Researcher: The target is a RinA family phage transcriptional regulator from Lactobacillales: MADNIDHLLTDYFTGKLDVDIKMRKLELSYHSNDDENIGGGRMQNNVVRGAEITMQKLDDDYMLMRLTYIKEVIGMMFDTQTETVQKIIQERYGRKKSWLAVSMIVHIDERSARERRDEFKALIKSPLEAV

The starting binder is an antibody Fv: VH: QVQLVQSGAEVKKPGSSVKVSCKASGYTFTNYYVSWVRQAPGQGLEYLGIILPIVGIANYNEKFKGRVTITADKSTSTAYMELSSLRSEDTAVYYCAREELAFLLFPESSNVWGQGTMVTVSS VL: DVVMTQSPLSLPVTLGQPASISCRSSQSLRKFGTDDQLYWFQQRPGQSPRRLIYKVSNRDSGVPDRFSGSGSGTDFTLKISRVEAEDVGVYYCMQSVLRPGTFGQGTKLEIK

Modelled complex:
Amino acid sequence: MADNIDHLLTDYFTGKLDVDIKMRKLELSYHSNDDENIGGGRMQNNVVRGAEITMQKLDDDYMLMRLTYIKEVIGMMFDTQTETVQKIIQERYGRKKSWLAVSMIVHIDERSARERRDEFKALIKSPLEAV
Amino acid sequence: QVQLVQSGAEVKKPGSSVKVSCKASGYTFTNYYVSWVRQAPGQGLEYLGIILPIVGIANYNEKFKGRVTITADKSTSTAYMELSSLRSEDTAVYYCAREELAFLLFPESSNVWGQGTMVTVSS
Amino acid sequence: DVVMTQSPLSLPVTLGQPASISCRSSQSLRKFGTDDQLYWFQQRPGQSPRRLIYKVSNRDSGVPDRFSGSGSGTDFTLKISRVEAEDVGVYYCMQSVLRPGTFGQGTKLEIK
């Protein structure tokens, strides 16, 4: 049965997390532009001010910071793994392969592949639960 | 004003360790990476590692495997870099720098560097 | 390991003339989406490095518009349309697809 870490890994490796981050950035930028009530060329002449407001609003947004933190933790920890473990994780979560298919791709039996996946999940669990 | 202020220059003997501090001010310390970069005299820039202070996760340049430790103290908004088993080739200026999370911020002011800390390793 | 290779390593330029610096990565700097993780830095003599360009082509605040960046994937270019005396220094490209990042060797820009 999938747990929360499995869902976050799926979101990371399918690209859904990147979409969620981009959508949140767009939502915040849209509200910033609405708040400034863009009606003419003045907005163009004040791009620097608009950028400063948008940056501070993005820095203060808890949802955006949380999504980005999750992405950076998974990415940083994934990058420390061997090529074999990286391939196991990518095929399992990004391409949603069965454990049989993963084992054939990496030439490691299913039990051993799952054990290496479980070790990675254990590595990232504590940092991800901190948010 | 966003600032990174580093500890002062150090002269060290081979085989010893150095710990350089980097005090952050003017921003939310836990919202950004802190990275450490060095530059030997007349040479280019080289990363040692990077830390995400909110949880203390650090990644290191493999070249410094086992010799570098990067930490952060959230209560004082200070990052630290410790390099052990010093050699003469570790003589360099060591910089801390703030780095943004890769996909989120429009980084007009996010690239802030400390003033540098000269570490001289000589017998 | 991502290797960043700059060309040329030494770039003497006549004042007012254009300058171009090439940066090549050993692997694609693209992550999900369209954003290549390529940055350009300037280091003037005796100073800390300063970022000029983020994500290939975006100028940092206060960077003159004579600086421009372009490229994608593994091949990137920094251009200075008209070199001024204050542009003397060393220029570095840097990747942040894998953290910590990797700098190129540097290109020393000098006035002839």

Where do they meet?

Modeller: On a mostly helical surface. Binder residues carry H: or L: for the heavy or light chain, target residues have no prefix, and numbering is sequential along each chain. CDR-H2 covers Tyr69, Val73 and Met76, CDR-H3 reaches Ile21, Leu58 and Met65, and H:Tyr33 and L:Arg99 meet at Glu72. All structures and changes in binding here are computed, not measured.

Researcher: Could glycine in place of H:Leu104 give the binder a tighter hold on the target?

Modeller: No, the predicted hold stays similar, so the starting design remains the current lead. This CDR-H3 leucine rests against Leu64 and Met65, whereas glycine only grazes Lys25. A new hydrogen bond from H:Asn31 to the backbone of Asp59 may offset the lost packing.

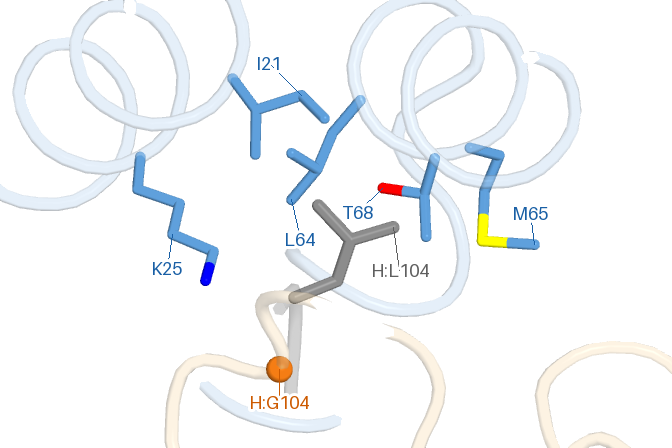
Glycine (orange) in place of H:Leu104 (gray), with target residues including Lys25, Leu64 and Met65 in blue. Throughout, dashed lines are the polar contacts of just the one model drawn; only those that persist from model to model count as bonds in the text.

Researcher: Tell me if alanine in place of H:Phe103 compromises binding.

Modeller: It doesn't; it strengthens predicted binding, and this mutant becomes the current lead. Alanine gives up the ring's contact with Lys71 but keeps the packing against Ile21 and the backbone hydrogen bond to Lys25. H:Thr30 and H:Asn31 gain hydrogen bonds to Tyr69, while H:Val55 shifts from Tyr69 to Val73. Less bulk in CDR-H3 may let the other loops settle better.

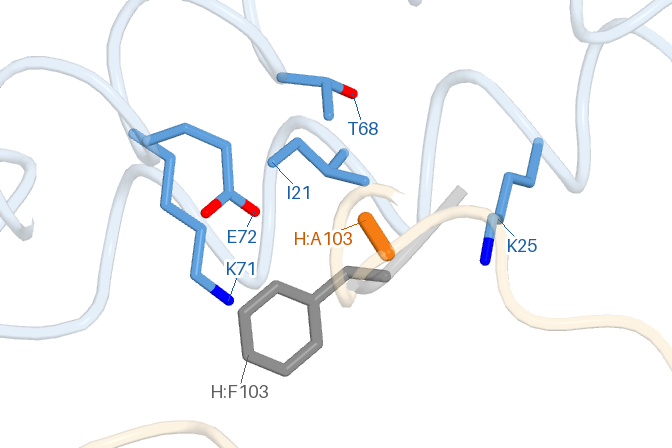
Alanine in place of H:Phe103, with target Ile21, Lys25 and Lys71.

Researcher: Does arginine in place of L:Thr34, with tyrosine in place of L:Arg99, leave binding intact?

Modeller: No, it severely impairs predicted binding. In the current lead, L:Thr34 in CDR-L1 brushes Asp18 and Lys71, and L:Arg99 in CDR-L3 forms a salt bridge with Glu72. The mutant cannot be placed reliably, so I can only infer a cost from removing that bridge or putting a positive charge near Lys71.

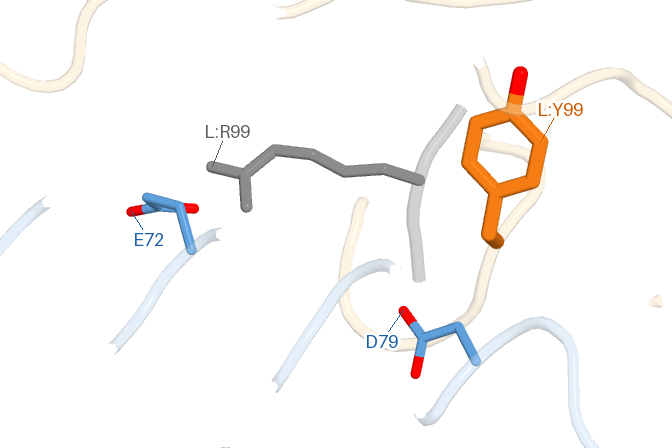
Tyrosine in place of L:Arg99, overlaid on the earlier design's pose, with target Glu72 and Asp79.

Researcher: Take leucine in place of H:Ile57 and tyrosine in place of L:Phe32. Is the effect on affinity positive, negative, or null?

Modeller: Null, as predicted, and neither is kept. In CDR-H2, leucine retains Met76 and Met77 and trades Pro127 for Val73, a similarly hydrophobic partner. In CDR-L1, phenylalanine lies against Phe13, Thr14 and Gly15, while tyrosine merely skims Asp18. The contacts don't explain why that loss is tolerated.

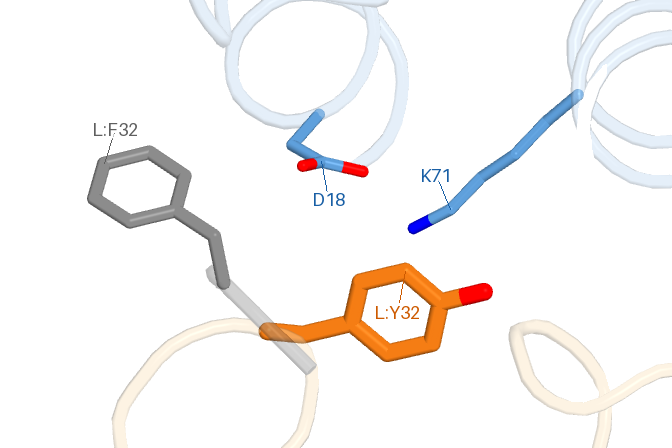
Tyrosine in place of L:Phe32, with the old binder overlaid on the new pose, beside target Asp18 and Lys71.

Researcher: In your opinion, does aspartate in place of H:Phe106, with glutamate in place of L:Thr34, push affinity up or down?

Modeller: Up, by the prediction, and both enter the current lead. Aspartate forfeits the CDR-H3 ring's packing against Met55 and Leu58. Glutamate turns threonine's glancing contact into packing and a salt bridge with Lys71, although it sits near the similarly charged Asp18. H:Ile54 also gains Val131, and H:Val55 gains Pro127. The bridge plausibly helps, but neither substitution can be credited alone.

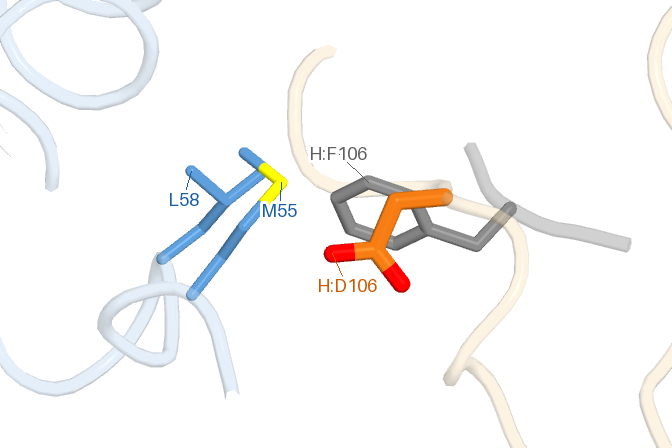
Aspartate in place of H:Phe106, with target Met55 and Leu58.

Researcher: Could methionine in place of H:Val55, with threonine in place of L:Glu34, tighten the hold?

Modeller: No, a far looser hold is predicted, with no dependable pose. Threonine cannot make the salt bridge to Lys71, and the longer methionine may fit poorly where valine meets Val73 and Pro127. Either or both could be responsible.

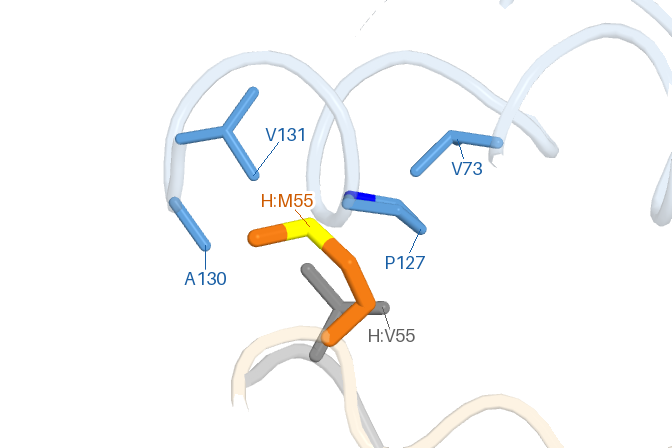
Methionine in place of H:Val55, overlaid on the earlier design's pose, with target Val73, Pro127, Ala130 and Val131.

Researcher: Tell me if binding suffers with glutamate in place of L:Lys31 and valine in place of L:Phe32.

Modeller: Yes, modelled binding is compromised. L:31 exchanges a faint contact with Asp79 for an equally faint one with Lys71. Valine loses the ring's packing on Phe13, Thr14 and Gly15 and only brushes Asp18 and Lys71. That loss may matter, but the tyrosine mutant loses the same packing without a net penalty, so it is an incomplete explanation.

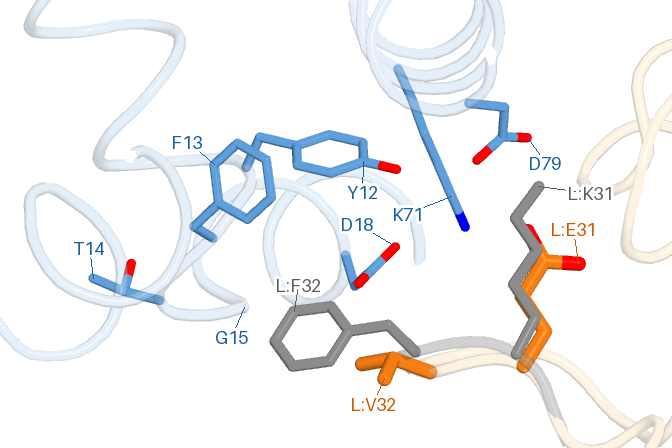
Glutamate in place of L:Lys31 and valine in place of L:Phe32, with target Phe13, Asp18, Lys71 and Asp79.

Researcher: Does alanine in place of H:Leu105 leave binding intact?

Modeller: Yes, predicted binding is essentially untouched, and the current lead keeps its leucine. Neither residue makes a lasting target contact from this CDR-H3 position, which probably explains the indifference. H:Leu52 picks up Met76 without evident benefit.

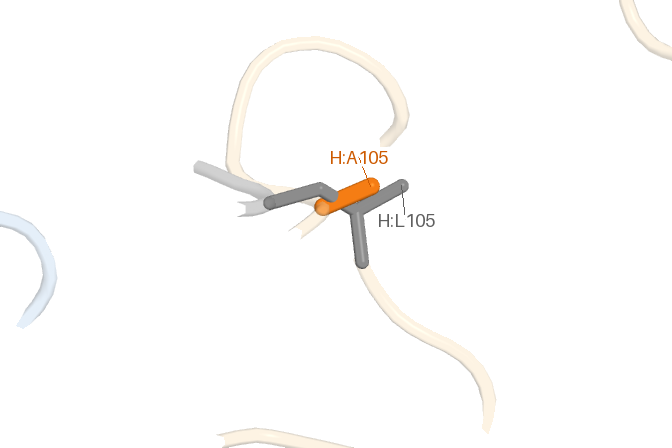
Alanine in place of H:Leu105, with no target residue near enough to draw.

Researcher: What about tryptophan in place of both H:Ala58 and H:Leu104: a positive, negative, or null effect?

Modeller: Strongly negative for computed affinity. H:Ala58 in CDR-H2 scarcely reaches Met76, while H:Leu104 sits against Leu64 and Met65. The large rings may crowd the interface or distort their loops, but the mutant's pose is too uncertain to say.

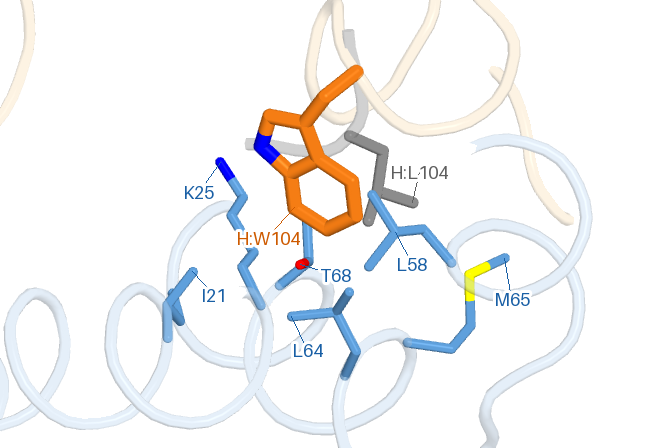
Tryptophan in place of H:Leu104, with target Leu58, Leu64, Met65 and Thr68.

Researcher: Which way do you expect leucine in place of H:Asn59 to push affinity?

Modeller: Down, in the prediction. This CDR-H2 asparagine both packs against Met76 and hydrogen bonds to its backbone. Leucine preserves the packing, but its side chain cannot form the bond. Elsewhere H:Leu52 gains Met76 and H:Ile57 loses Val73. The amide seems valuable because even a hydrophobic target residue offers a polar backbone.

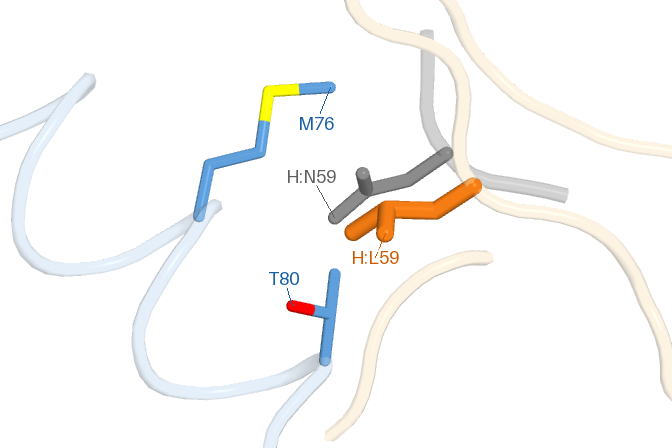
Leucine in place of H:Asn59, with target Met76 and Thr80.

Researcher: Could glutamate in place of H:Ala102 and glycine in place of H:Ala103 give a tighter hold?

Modeller: No, the modelled hold is looser. Both positions keep their backbone hydrogen bonds, to Glu72 and Lys25 respectively, but the new glutamate brings negative charge close to Glu72. Repulsion is a likely cost, and glycine may also make CDR-H3 too flexible.

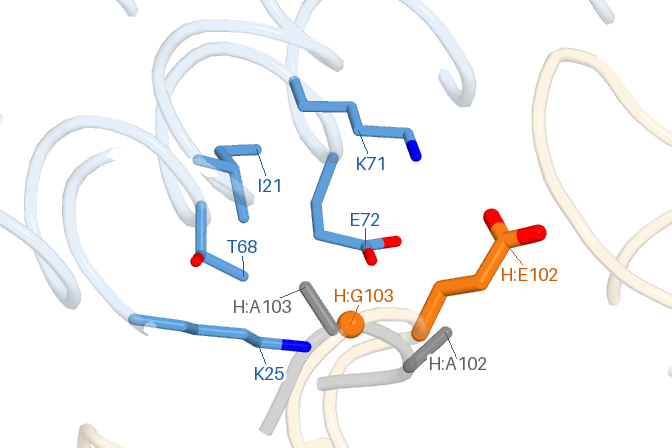
Glutamate in place of H:Ala102 and glycine in place of H:Ala103, with target Ile21, Lys25 and Glu72.

Researcher: Tell me if serine in place of H:Tyr33, with tyrosine in place of H:Val55, compromises binding.

Modeller: Yes, predicted binding is badly compromised. H:Tyr33 in CDR-H1 hydrogen bonds to Glu72 and lies against it and Met76, whereas serine has no stable contact. Tyrosine at H:55 adds Tyr69, Ala130 and Val131 to valine's partners, though H:Ile54 loses Val131. H:Leu52 and L:Phe32 gain contacts too. I suspect the extra packing cannot replace H:Tyr33, but the added bulk may itself be harmful.

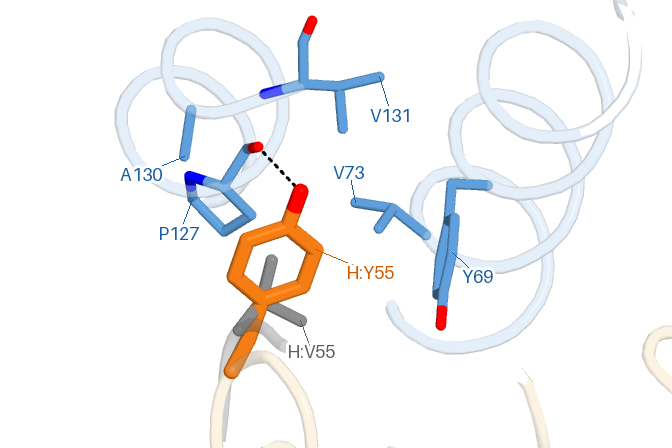
Tyrosine in place of H:Val55, with target Tyr69, Val73, Pro127, Ala130 and Val131.

Researcher: Does binding stay intact with phenylalanine in place of H:Tyr33 and tryptophan in place of H:Ile50?

Modeller: No, it is predicted to be greatly impaired, and no trustworthy pose emerges. Phenylalanine lacks the hydroxyl that bonds to Glu72, and tryptophan adds considerable bulk where the CDR-H2 isoleucine lightly touches Met76. Both are plausible causes, and this mutant cannot separate them.

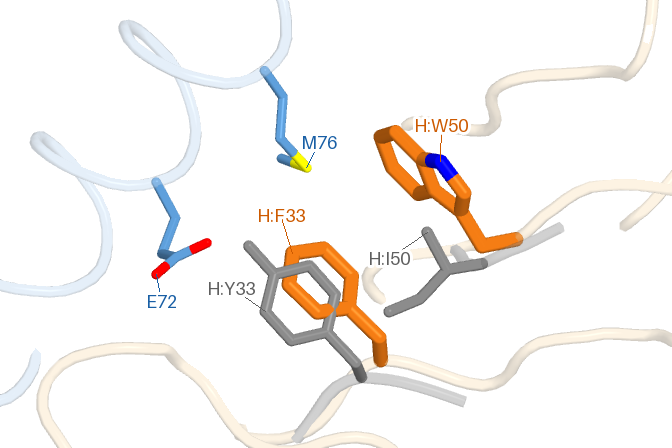
Phenylalanine in place of H:Tyr33 and tryptophan in place of H:Ile50, with target Glu72 and Met76.

Researcher: Is the effect of serine in place of L:Gly33, with lysine in place of L:Leu98, positive, negative, or null?

Modeller: Positive for predicted affinity, so this mutant becomes the current lead. In CDR-L1, glycine's backbone hydrogen bond to Lys22 gives way to a serine hydrogen bond with Asp18. In CDR-L3, lysine makes less contact with Asp79 than leucine does, and elsewhere H:Ile57 loses Val73. A hydroxyl and a positive charge may both suit these acidic neighbours, though their shares are unknown.

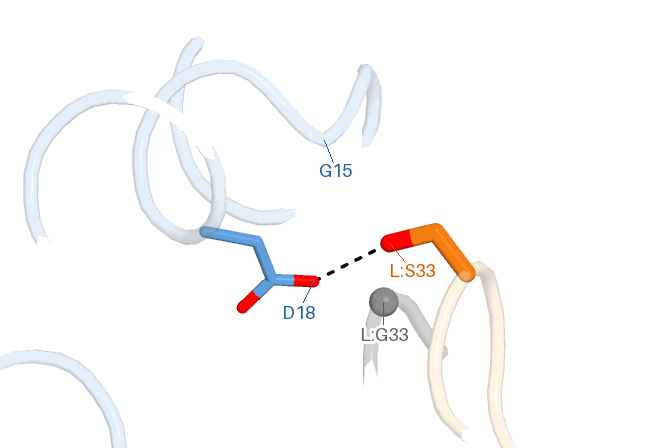
Serine in place of L:Gly33, with target Gly15 and Asp18.

Researcher: What is your view of leucine in place of H:Asn59 together with tyrosine in place of L:Arg99: affinity up or down?

Modeller: Far down, as modelled. Leucine touches Met76 and Thr80 but again loses the bond to the Met76 backbone. In the current lead, L:Arg99 lies against Met76 and bonds through its own backbone to Asp79; tyrosine touches both without that bond. Packing appears to be a poor exchange for these hydrogen bonds.

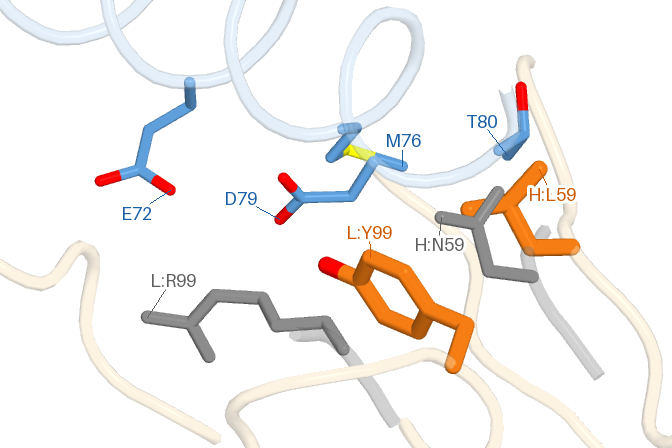
Leucine in place of H:Asn59 and tyrosine in place of L:Arg99, with target Glu72, Met76, Asp79 and Thr80.

Researcher: Could valine in place of H:Ile54 and glutamate in place of L:Arg99 tighten the hold?

Modeller: No, a looser hold is expected. The shorter valine in CDR-H2 keeps Tyr69 but loses Val131. Glutamate gives up arginine's Met76 contact and backbone bond, and sets a negative charge against Asp79. Lost packing and repulsion could each contribute, even though H:Ile57 regains Val73.

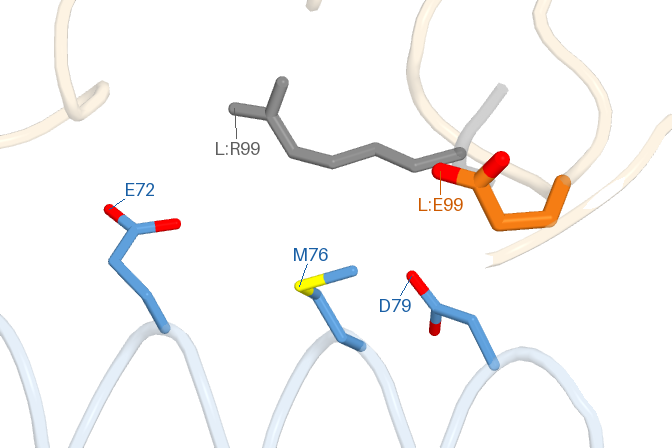
Glutamate in place of L:Arg99, with target Glu72, Met76 and Asp79.

Researcher: Which design ranks best overall?

Modeller: The one carrying H:Ala103, H:Asp106, L:Ser33, L:Glu34 and L:Lys98. It is predicted to bind far better than the start, with a confidently modelled interface: VH: QVQLVQSGAEVKKPGSSVKVSCKASGYTFTNYYVSWVRQAPGQGLEYLGIILPIVGIANYNEKFKGRVTITADKSTSTAYMELSSLRSEDTAVYYCAREELAALLDPESSNVWGQGTMVTVSS VL: DVVMTQSPLSLPVTLGQPASISCRSSQSLRKFSEDDQLYWFQQRPGQSPRRLIYKVSNRDSGVPDRFSGSGSGTDFTLKISRVEAEDVGVYYCMQSVKRPGTFGQGTKLEIK

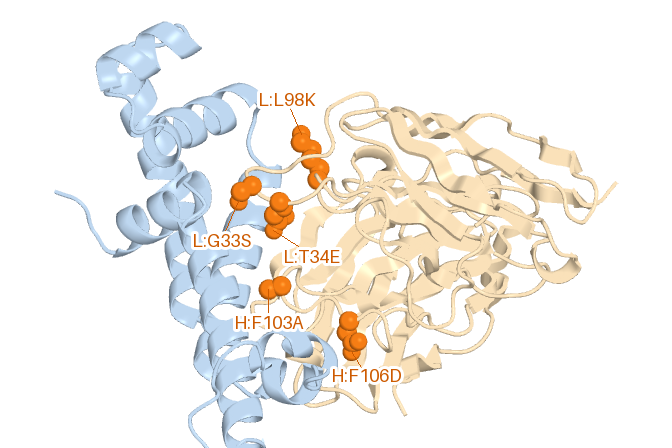
The whole final complex, with the target pale blue, the binder pale orange and side chains that differ from the start as orange spheres.

Researcher: What does this target want from a binder?

Modeller: The predictions favor hydrogen bonds set within hydrophobic packing. At the centre, tyrosine at H:33 and the backbone of H:Ala102 bond to Glu72, asparagine at H:59 bonds to the Met76 backbone, and arginine at L:99 spans Met76 and Asp79. Aliphatic side chains at H:54, H:55 and H:57 cover the patch around Tyr69, Val73, Met77 and Pro127, and alanine suits H:103 better than phenylalanine. Serine at L:33 faces Asp18 and glutamate at L:34 faces Lys71, though each is supported only as part of a pair. H:104 and H:105 tolerate smaller residues.

The predictions disfavor leucine at H:59. With the caution that the evidence comes from paired substitutions, they also argue against acids beside Glu72 or Asp79, replacing H:Tyr33 or L:Arg99, and adding bulky side chains to CDR-H2.